# A nanobody interface on a Bradyrhizobium DUF1488 protein

The nanobody covers a mixed surface on the DUF1488 domain-containing protein from Bradyrhizobium. The site takes in a short stretch of helix, strands bearing several charged side chains, and loops that contribute a phenylalanine, neighbouring prolines and the start of the chain. All structures and outcomes here are computed rather than measured, so every effect on binding is a prediction.

Target sequence, which may be one domain of the protein: MTLTSGRFISHEYDRMIVRFSMHDGAREVPCAISTSAMDYLERGPQVRPEQREAQFTRLRDRIEARAASKYRATEFEGTPPGIVLRGIDFRP

Starting nanobody: EVQLVESGGGLVKPGGSLRLSCAASGFTISNYLTAWFRQAPGKEREFVSAILFSGSTNYADSVKGRFTISRDNAKNSLYLQMNSLRAEDTAVYYCAAFELSVRRLGETYWGQGTLVTVSS

Co-folded model of the target and the binder:
């Protein structure tokens, strides 16, 4: 069992998240990460909305590794359910 | 009406076995990521085992080698075979089904639980 990379879906400014997907075989798994979690992972100047996809791409390996770990533990949340990553998910 | 109904819980001595069943109605269980969770008194609900979309199975470290998850799509049911039971396995066991979808509203269904007590 392993999630594989999916795609960047959108930056949802009003929700302060980036949506992306991963795959479990043919099934596309919905994921999200808070923009604050991304800013925690990559410290620097304030990221503009149009830069969020590039930021996600730079952080992709770390983001996807954590999403995979939550998937293995069936840690889904939200309505509809999916994997949601926040700053707490990257703190020791 | 959509339901998950667990059964098969009970009192068993340490070292014993139980088989839990989870019958789904109102939806097709094979279209969902399905899992067992448990909640012991005073503790948070914890993951036990899942059947992933690929059909692969996953287990919490505390139950690996002792528990086996399975699914019978014809009976629309999920099962948990629990062997070599220990006192720490005492909990209410819950069946869950997750519809994970990028394109549409997904659903999460939970059963009401079945109590497993492992005691001398």
């Amino acid at each position: 069992m392993t999630l594989t990379s999916g795609r960047f879906i959108s930056h949802e400014y009003d929700r302060m998240i980036v949506r992306f997907s991963m795959h479990d075989g043919a099934r596309e798994v919905p994921c999200a990460i808070s923009t604050s979690a991304m800013d925690y992972l990559e410290r620097g100047p304030q990221v503009r909305p149009e830069q969020r996809e590039a930021q996600f791409t730079r952080l992709r390996d770390r983001i996807e590794a954590r999403a995979a770990s939550k998937y293995r533990a069936t840690e889904f949340e939200g309505t509809p359910p999916g994997i949601v990553l926040r700053g707490i998910d990257f703190r020791p | 009406e959509v339901q998950l109904v667990e059964s098969g819980g009970g009192l068993v001595k340490p070292g014993g076995s139980l088989r839990l069943s989870c019958a789904a109605s109102g939806f097709t269980i094979s279209n969902y990521l399905t899992a067992w969770f448990r909640q012991a008194p005073g503790k948070e609900r914890e993951f036990v085992s899942a059947i992933l979309f690929s059909g692969s199975t996953n287990y919490a470290d505390s139950v690996k080698g002792r528990f086996t998850i399975s699914r019978d799509n014809a009976k629309n049911s999920l099962y948990l075979q629990m062997n070599s039971l220990r006192a720490e396995d005492t909990a209410v066991y819950y069946c869950a089904a997750f519809e994970l979808s990028v394109r549409r509203l997904g659903e999460t269904y939970w059963g009401q639980g079945t109590l497993v007590t492992v005691s001398s």

Residues are numbered sequentially along each chain, without an antibody numbering scheme. On the target, the helix supplies Y71, R72 and A73, the strands supply D24 and R27 to P30, among others, and the loops supply M1, T74, F76, P80 and P81. Each trial makes one or more replacements in the best design so far and is compared with that design.

## CDR3 and CDR1 at the target's loops and strands

Trial 1 makes the replacement G106L in CDR3, and computed binding goes down. The original glycine only grazes target P80 and P81, and with leucine the nanobody has no reliably predicted position on the target. Glycine takes little room and permits backbone angles that other residues disfavour, so the loop may need its small size or its flexibility. G106 stays.

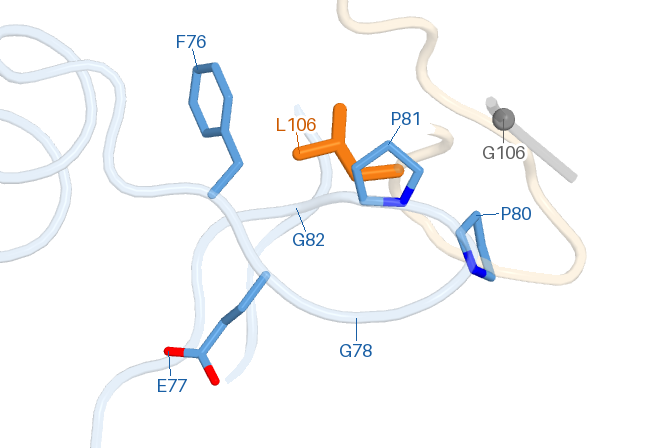
G106L, overlaid on the earlier pose near target F76, P80 and P81, with the old side chain in gray, the new one in orange and target residues in blue. In every panel, a dashed line is a polar contact in that particular model; the discussion ignores those that don't recur across predictions.

Trial 2 combines N31D in CDR1 with E107R in CDR3, and the result is about level by the score. Binder D31 keeps the backbone hydrogen bond that asparagine makes to target R27 and adds a salt bridge to the same residue. Binder position 107 only brushes target P81 with either charge. An exposed salt bridge may gain little over the same charges surrounded by water, although the two replacements could also offset each other. Neither is carried forward.

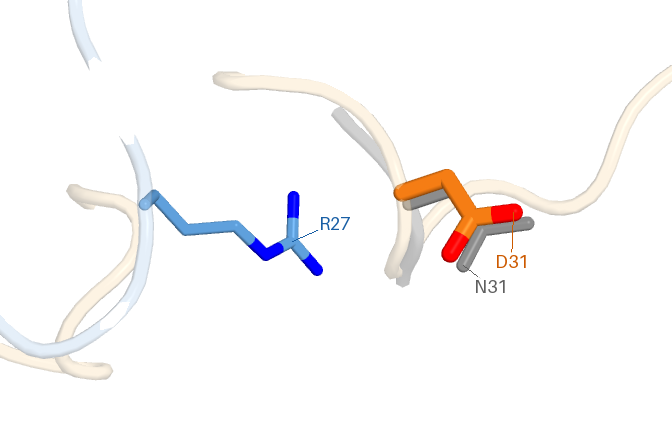
N31D beside target R27.

In trial 3, L100Q in CDR3 makes the modelled interface deteriorate sharply. Binder L100 sits against target P30, Y71, F76 and P81, where strand, helix and loop form a largely nonpolar patch. The glutamine variant cannot be placed with confidence. A likely reason is that its amide would give up water without finding good hydrogen-bond partners among these rings. Leucine is retained.

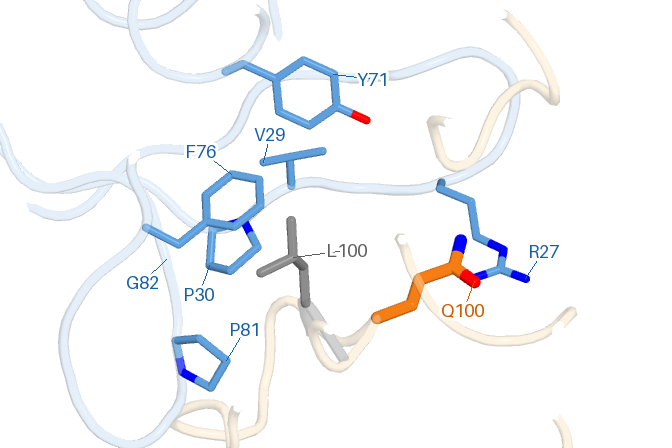
L100Q, overlaid on the earlier pose among target P30, Y71, F76 and P81.

Trial 4 tests R104S in CDR3 and leaves computed binding essentially unchanged. Arginine and serine both make only marginal contact with target P80. Since a long, charged side chain can be removed with so little effect, it probably contributes little to the interface. The starting design remains the best design so far.

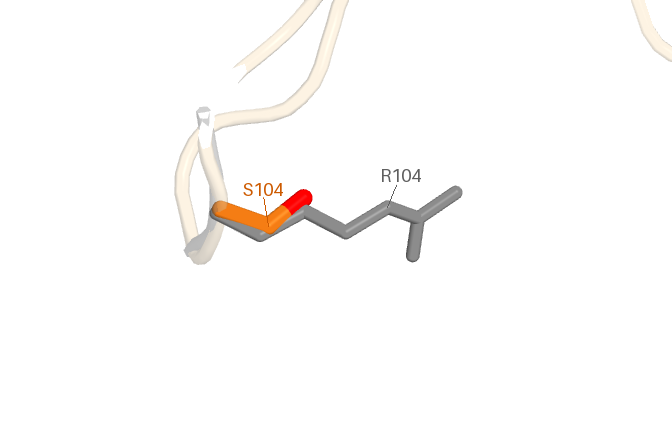
R104S, with no target residue near enough to be drawn.

## CDR1 and CDR2 around the target's helix

With L33M in CDR1, trial 5 is far inferior by the score. Binder L33 rests against the aromatic rings of target Y71 and F76, whereas the methionine variant has no dependable binding arrangement. Methionine is also hydrophobic, but it is longer, unbranched and more flexible. This suggests that the site selects for shape as well as nonpolar character, and the replacement is dropped.

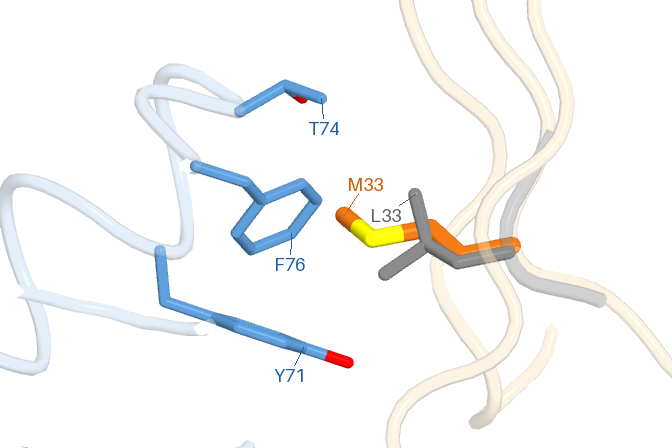
L33M beside target Y71, T74 and F76.

Trial 6 tries L33S at the same position, and computed binding falls steeply. The leucine's packing against target Y71 and F76 again gives way to a complex that cannot be modelled confidently. Serine is short and polar, so it probably leaves those rings poorly covered. Together with the methionine result, this points to a compact, branched hydrophobic side chain, and L33 stays.

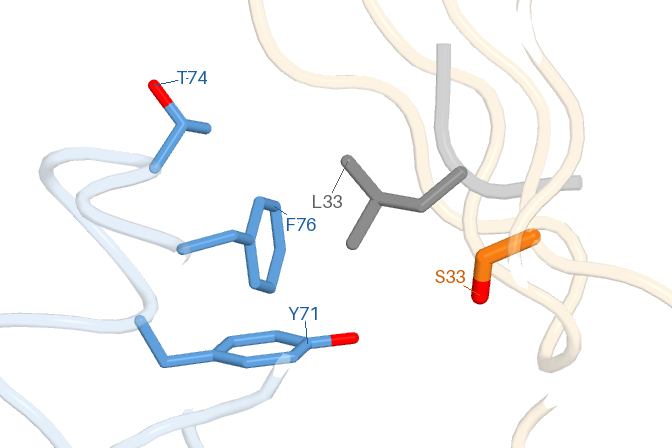
L33S with target Y71, T74 and F76.

Trial 7 makes L52F in CDR2, and the modelled interface improves. Leucine packs only against target Y71, while phenylalanine keeps that contact and also reaches target M1, R72 and T74. The broad, flat ring appears to cover surface around the helix that leucine cannot reach. Elsewhere, binder F37 and F98 lose their packing against target T74, so the net gain comes with some redistribution of contacts. F52 is carried forward in the best design so far.

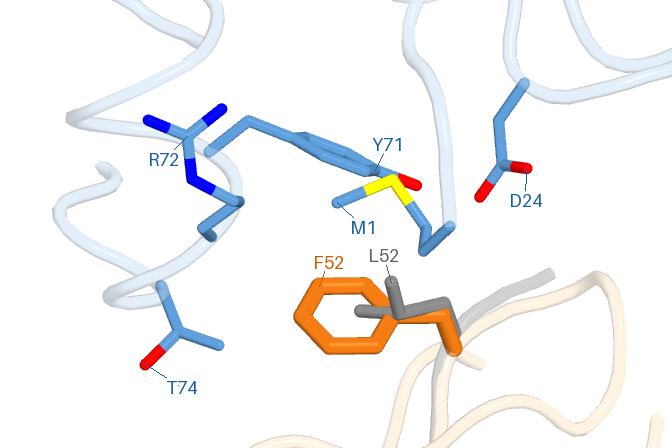
L52F among target M1, D24, Y71, R72 and T74.

## The nonpolar patch and the neighbouring D24 and R27 surface

Trial 8 pairs L100F with E107W in CDR3, and computed binding goes down by a large margin. Beforehand, binder L100 lies against target P30, F76 and P81, and E107 is at the fringe of P81. With both aromatic replacements, no convincing placement emerges. Phenylalanine may be too bulky for the space that leucine fills, but the tryptophan could also be responsible. Both are discarded.

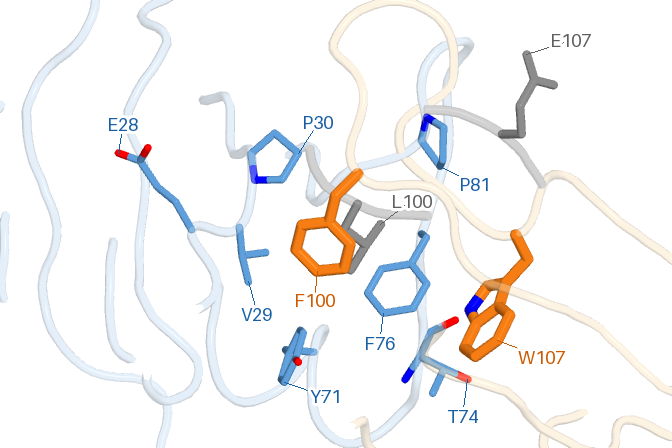
L100F and E107W, overlaid on the earlier pose near target P30, Y71, F76 and P81.

In trial 9, F53S in CDR2 is far inferior by the score. Binder F53 lies against target D24 and R27, and the serine variant's position on the target is uncertain. Charged residues offer packing surface too: arginine has an aliphatic stem and a flat guanidinium group that can both sit against a ring. Serine probably lacks the area to use this surface, and it is not kept.

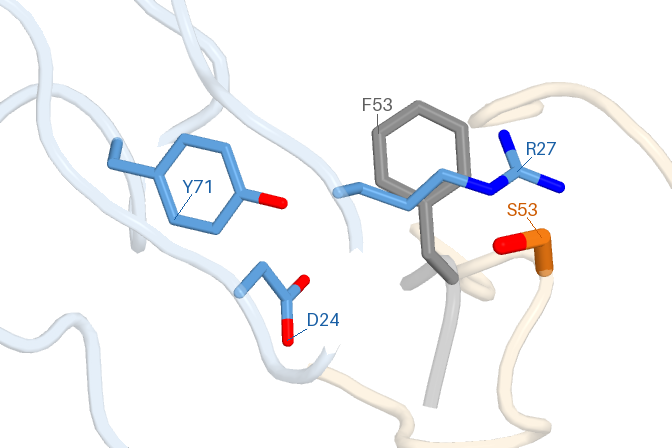
F53S, overlaid on the earlier pose beside target D24, R27 and Y71.

Trial 10 introduces S30Y in CDR1, and computed binding holds about steady. Serine skims target R27, while tyrosine finds no consistent partner on the target. A hydrogen bond from binder S54 to target D24 appears elsewhere, without a clear overall benefit. The added ring seems to have nothing to pack against, and S30 is retained.

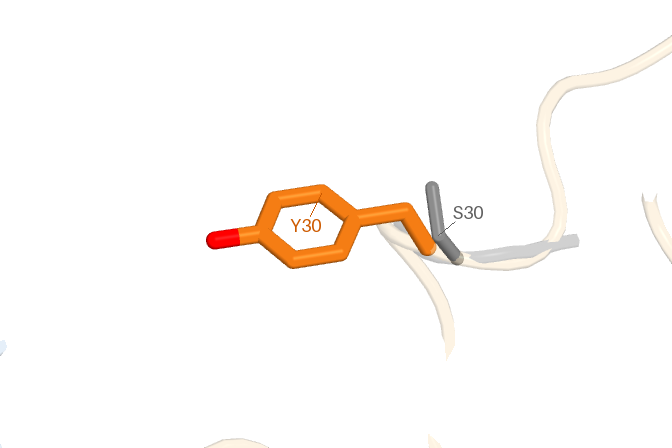
S30Y, with no target residue close enough to appear.

Trial 11 combines L33I in CDR1 with F53P in CDR2, and the modelled interface deteriorates greatly. In the best design so far, binder L33 contacts target Y71 and F76, and F53 contacts target D24 and R27. The variant yields no trustworthy arrangement to compare with this. Proline removes the aromatic ring and restricts the backbone, which makes it a plausible cause in light of F53S. This trial cannot separate its effect from that of isoleucine, and the pair is rejected.

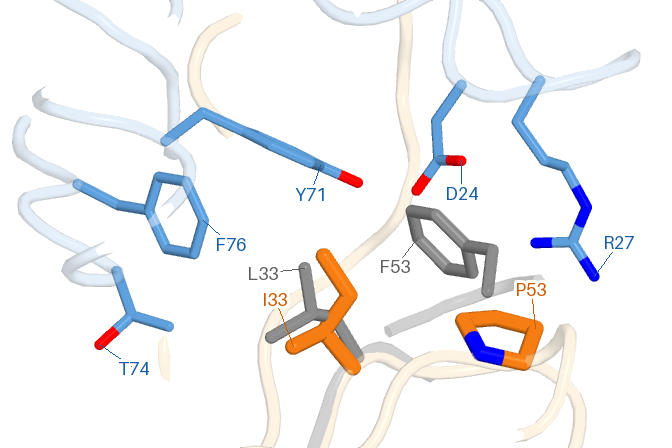
L33I and F53P, overlaid on the earlier pose with target D24, R27, Y71 and F76.

With L33W in trial 12, computed binding drops sharply. Leucine fits against target Y71 and F76, but the tryptophan variant cannot be positioned reliably. Its large indole probably crowds the site. Smaller, more flexible and much larger side chains have each now fared badly as single replacements, which suggests a close steric fit at binder position 33. Tryptophan is not adopted.

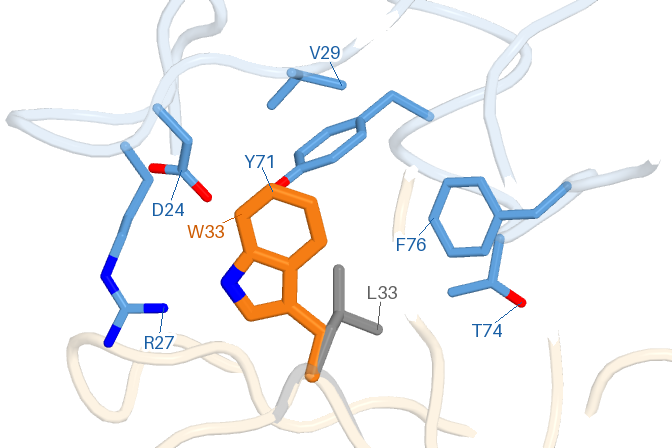
L33W, overlaid on the earlier pose near target V29, Y71, T74 and F76.

Trial 13 makes F52H in CDR2 and L100I in CDR3, and the variant is far inferior by the score. Histidine keeps the contact with target Y71 but loses those with M1, R72 and T74. Isoleucine keeps target F76 and P81 while exchanging P30 for V29. Binder F37 and F98 regain packing against target T74, and F98 also reaches P81, yet these gains do not compensate. The smaller, more polar ring at 52, the different branching at 100, or both may account for the loss. Neither is carried forward.

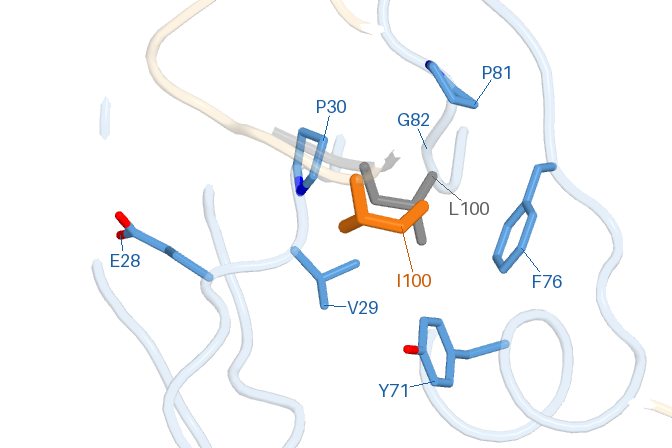
L100I among target V29, P30, Y71, F76 and P81.

Trial 14 combines L33I in CDR1 with F53Y in CDR2, and computed binding goes up. The contact partners stay the same, with binder I33 against target Y71 and F76 and binder Y53 against target D24 and R27, so the contacts alone do not explain the gain. Isoleucine preserves a compact, branched shape, and tyrosine keeps the ring while adding a hydroxyl that may suit its charged neighbours. Neither can take the credit alone, and both enter the best design so far. That I33 is accepted here strengthens the suspicion that proline causes the loss in trial 11.

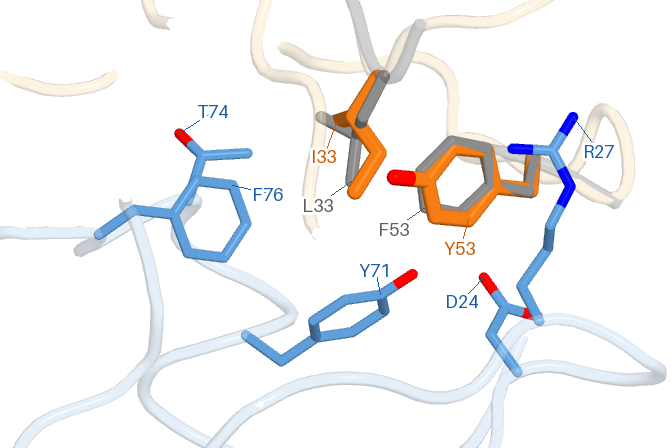
F53Y and L33I with target D24, R27, Y71, T74 and F76.

In trial 15, Y53F in CDR2 comes with E107D in CDR3, and the modelled interface deteriorates. Either ring at binder position 53 packs against target D24 and R27, and either acid at 107 only grazes target P81. The result is consistent with a preference for tyrosine, but no change in contacts accounts for it, and the shorter acid may contribute. Y53 and E107 stay.

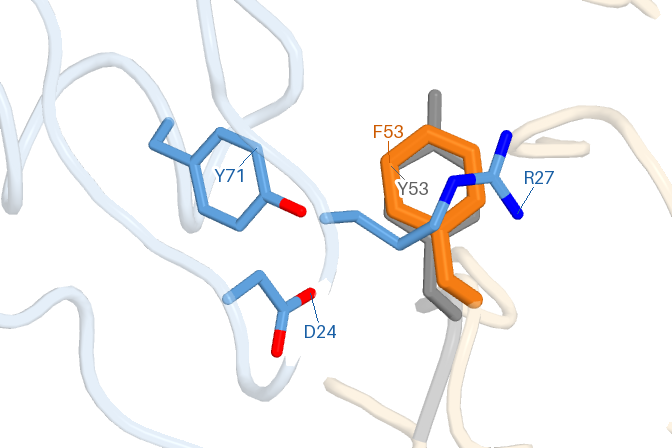
Y53F beside target D24, R27 and Y71.

## CDR3 along target E28, F76 and P81

Trial 16 makes L100V and V102R, both in CDR3, and is inferior by the score. Valine at 100 still meets target F76 and P81 but no longer reaches P30 or Y71. Arginine at 102 keeps the packing against target E28 and adds a salt bridge to it, while giving up P30. Binder L105 also loses its packing against target P80. The new charge pair apparently cannot make up for the reduced nonpolar coverage, although the two replacements are not tested separately. Both are dropped.

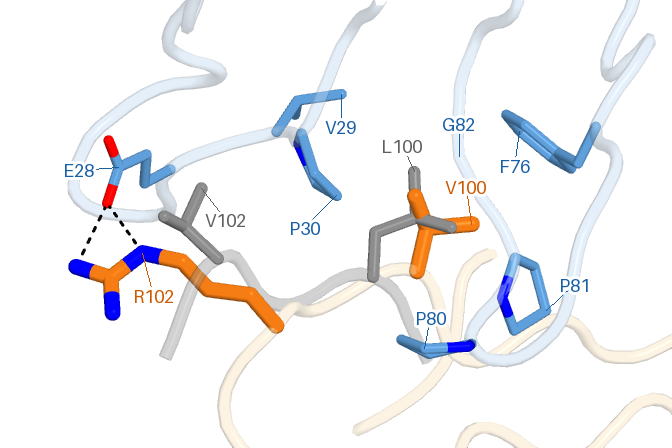
L100V and V102R near target E28, P30, F76, P80 and P81.

Trial 17 tests F98L in CDR3, and computed binding goes down steeply. Leucine still contacts target F76, as phenylalanine does, but the nanobody shifts on the target. Binder F47 in the framework loses its packing against target A73, and binder L105 loses its packing against P80. The side chain at 98 may therefore help set how the whole nanobody sits, with effects well beyond its immediate partner. Leucine is not kept.

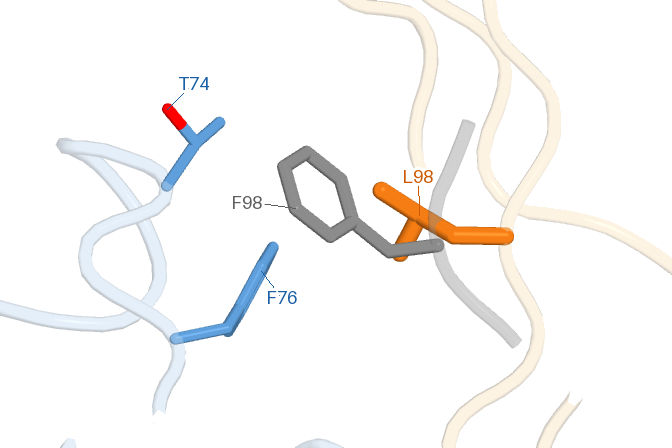
F98L beside target T74 and F76.

Trial 18 brings together F98I, E99Y, L105V and E107K in CDR3, and the variant is superior by the score. Binder I98 keeps the contact with target F76 and adds packing against P81. Positions 99 and 107 remain at the fringe of target P81, and the shorter V105 only brushes P80, where leucine packs against it.

Isoleucine branches closer to the backbone than leucine, which may let it fit position 98 differently. Removing two acids and adding a lysine also makes the loop more positive, and any of the replacements could alter its shape. The gain belongs to the combination, and all four pass into the best design so far.

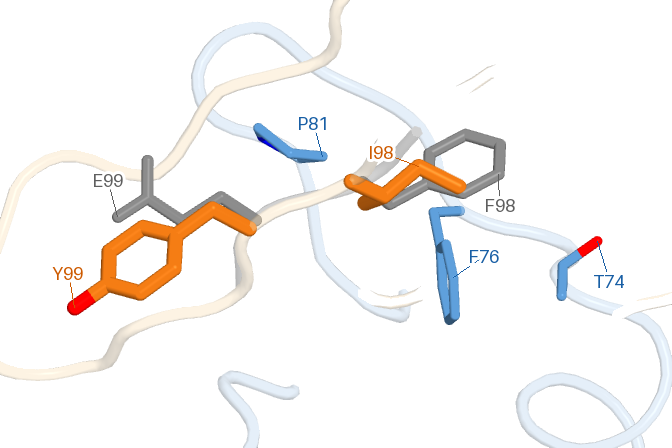
F98I and E99Y near target T74, F76 and P81.

## CDR2 between the target's strands and helix

Trial 19 pairs Y53P with N58G in CDR2, and the modelled interface deteriorates severely. Before the change, binder Y53 lies against target D24 and R27, and N58 forms a hydrogen bond to the backbone of target R72. Afterwards, the complex has no confidently predicted geometry. The replacements remove both a ring and an amide, and each changes the backbone's freedom. The result echoes trial 11, which also has proline at 53, but it does not show how much N58 matters by itself. Neither replacement is kept.

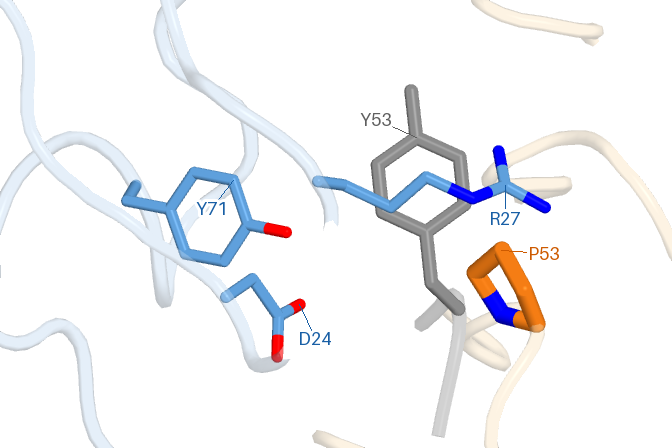
Y53P, overlaid on the earlier pose with target D24, R27 and Y71.

## The interface as a whole

The best design overall is the one from trial 18. It carries L33I, L52F, F53Y, F98I, E99Y, L105V and E107K. It is far superior to the starting nanobody by the score, and its interface is predicted with confidence.

Final nanobody: EVQLVESGGGLVKPGGSLRLSCAASGFTISNYITAWFRQAPGKEREFVSAIFYSGSTNYADSVKGRFTISRDNAKNSLYLQMNSLRAEDTAVYYCAAIYLSVRRVGKTYWGQGTLVTVSS

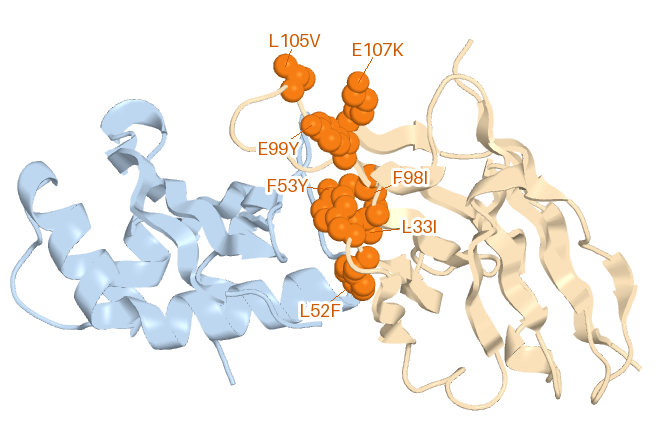
The whole final complex, with the target in pale blue, the binder in pale orange and the side chains that differ from the start as orange spheres.

The predictions favour closely fitted hydrophobic side chains over target P30, Y71, F76 and P81. Binder position 33 suits leucine or isoleucine. Position 100 does best with leucine, although glutamine is the only alternative tested alone. Position 98 works with phenylalanine, or with isoleucine alongside the other CDR3 replacements, and binder V102 extends the coverage across target I9, E28 and P30.

In CDR2, the predictions favour aromatic rings: phenylalanine at 52 against target M1, Y71, R72 and T74, and a ring at 53 against target D24 and R27, with tyrosine possibly the better choice. The final model also retains the packing of binder F47 against target A73 and T74 and the hydrogen bonds from binder N31 and N58, though their separate contributions are unknown. Binder R103 lies near target R7, a like-charge pairing that no trial tests.

The predictions argue against methionine, serine or tryptophan at 33, loss of the ring at 53, leucine at 98, a polar side chain at 100, and bulk in place of G106. Replacements at the peripheral positions 30 and 104 make little difference, and neither variant with a new salt bridge raises computed binding. On this target, the models mainly reward side chains whose size and shape match the surface they cover.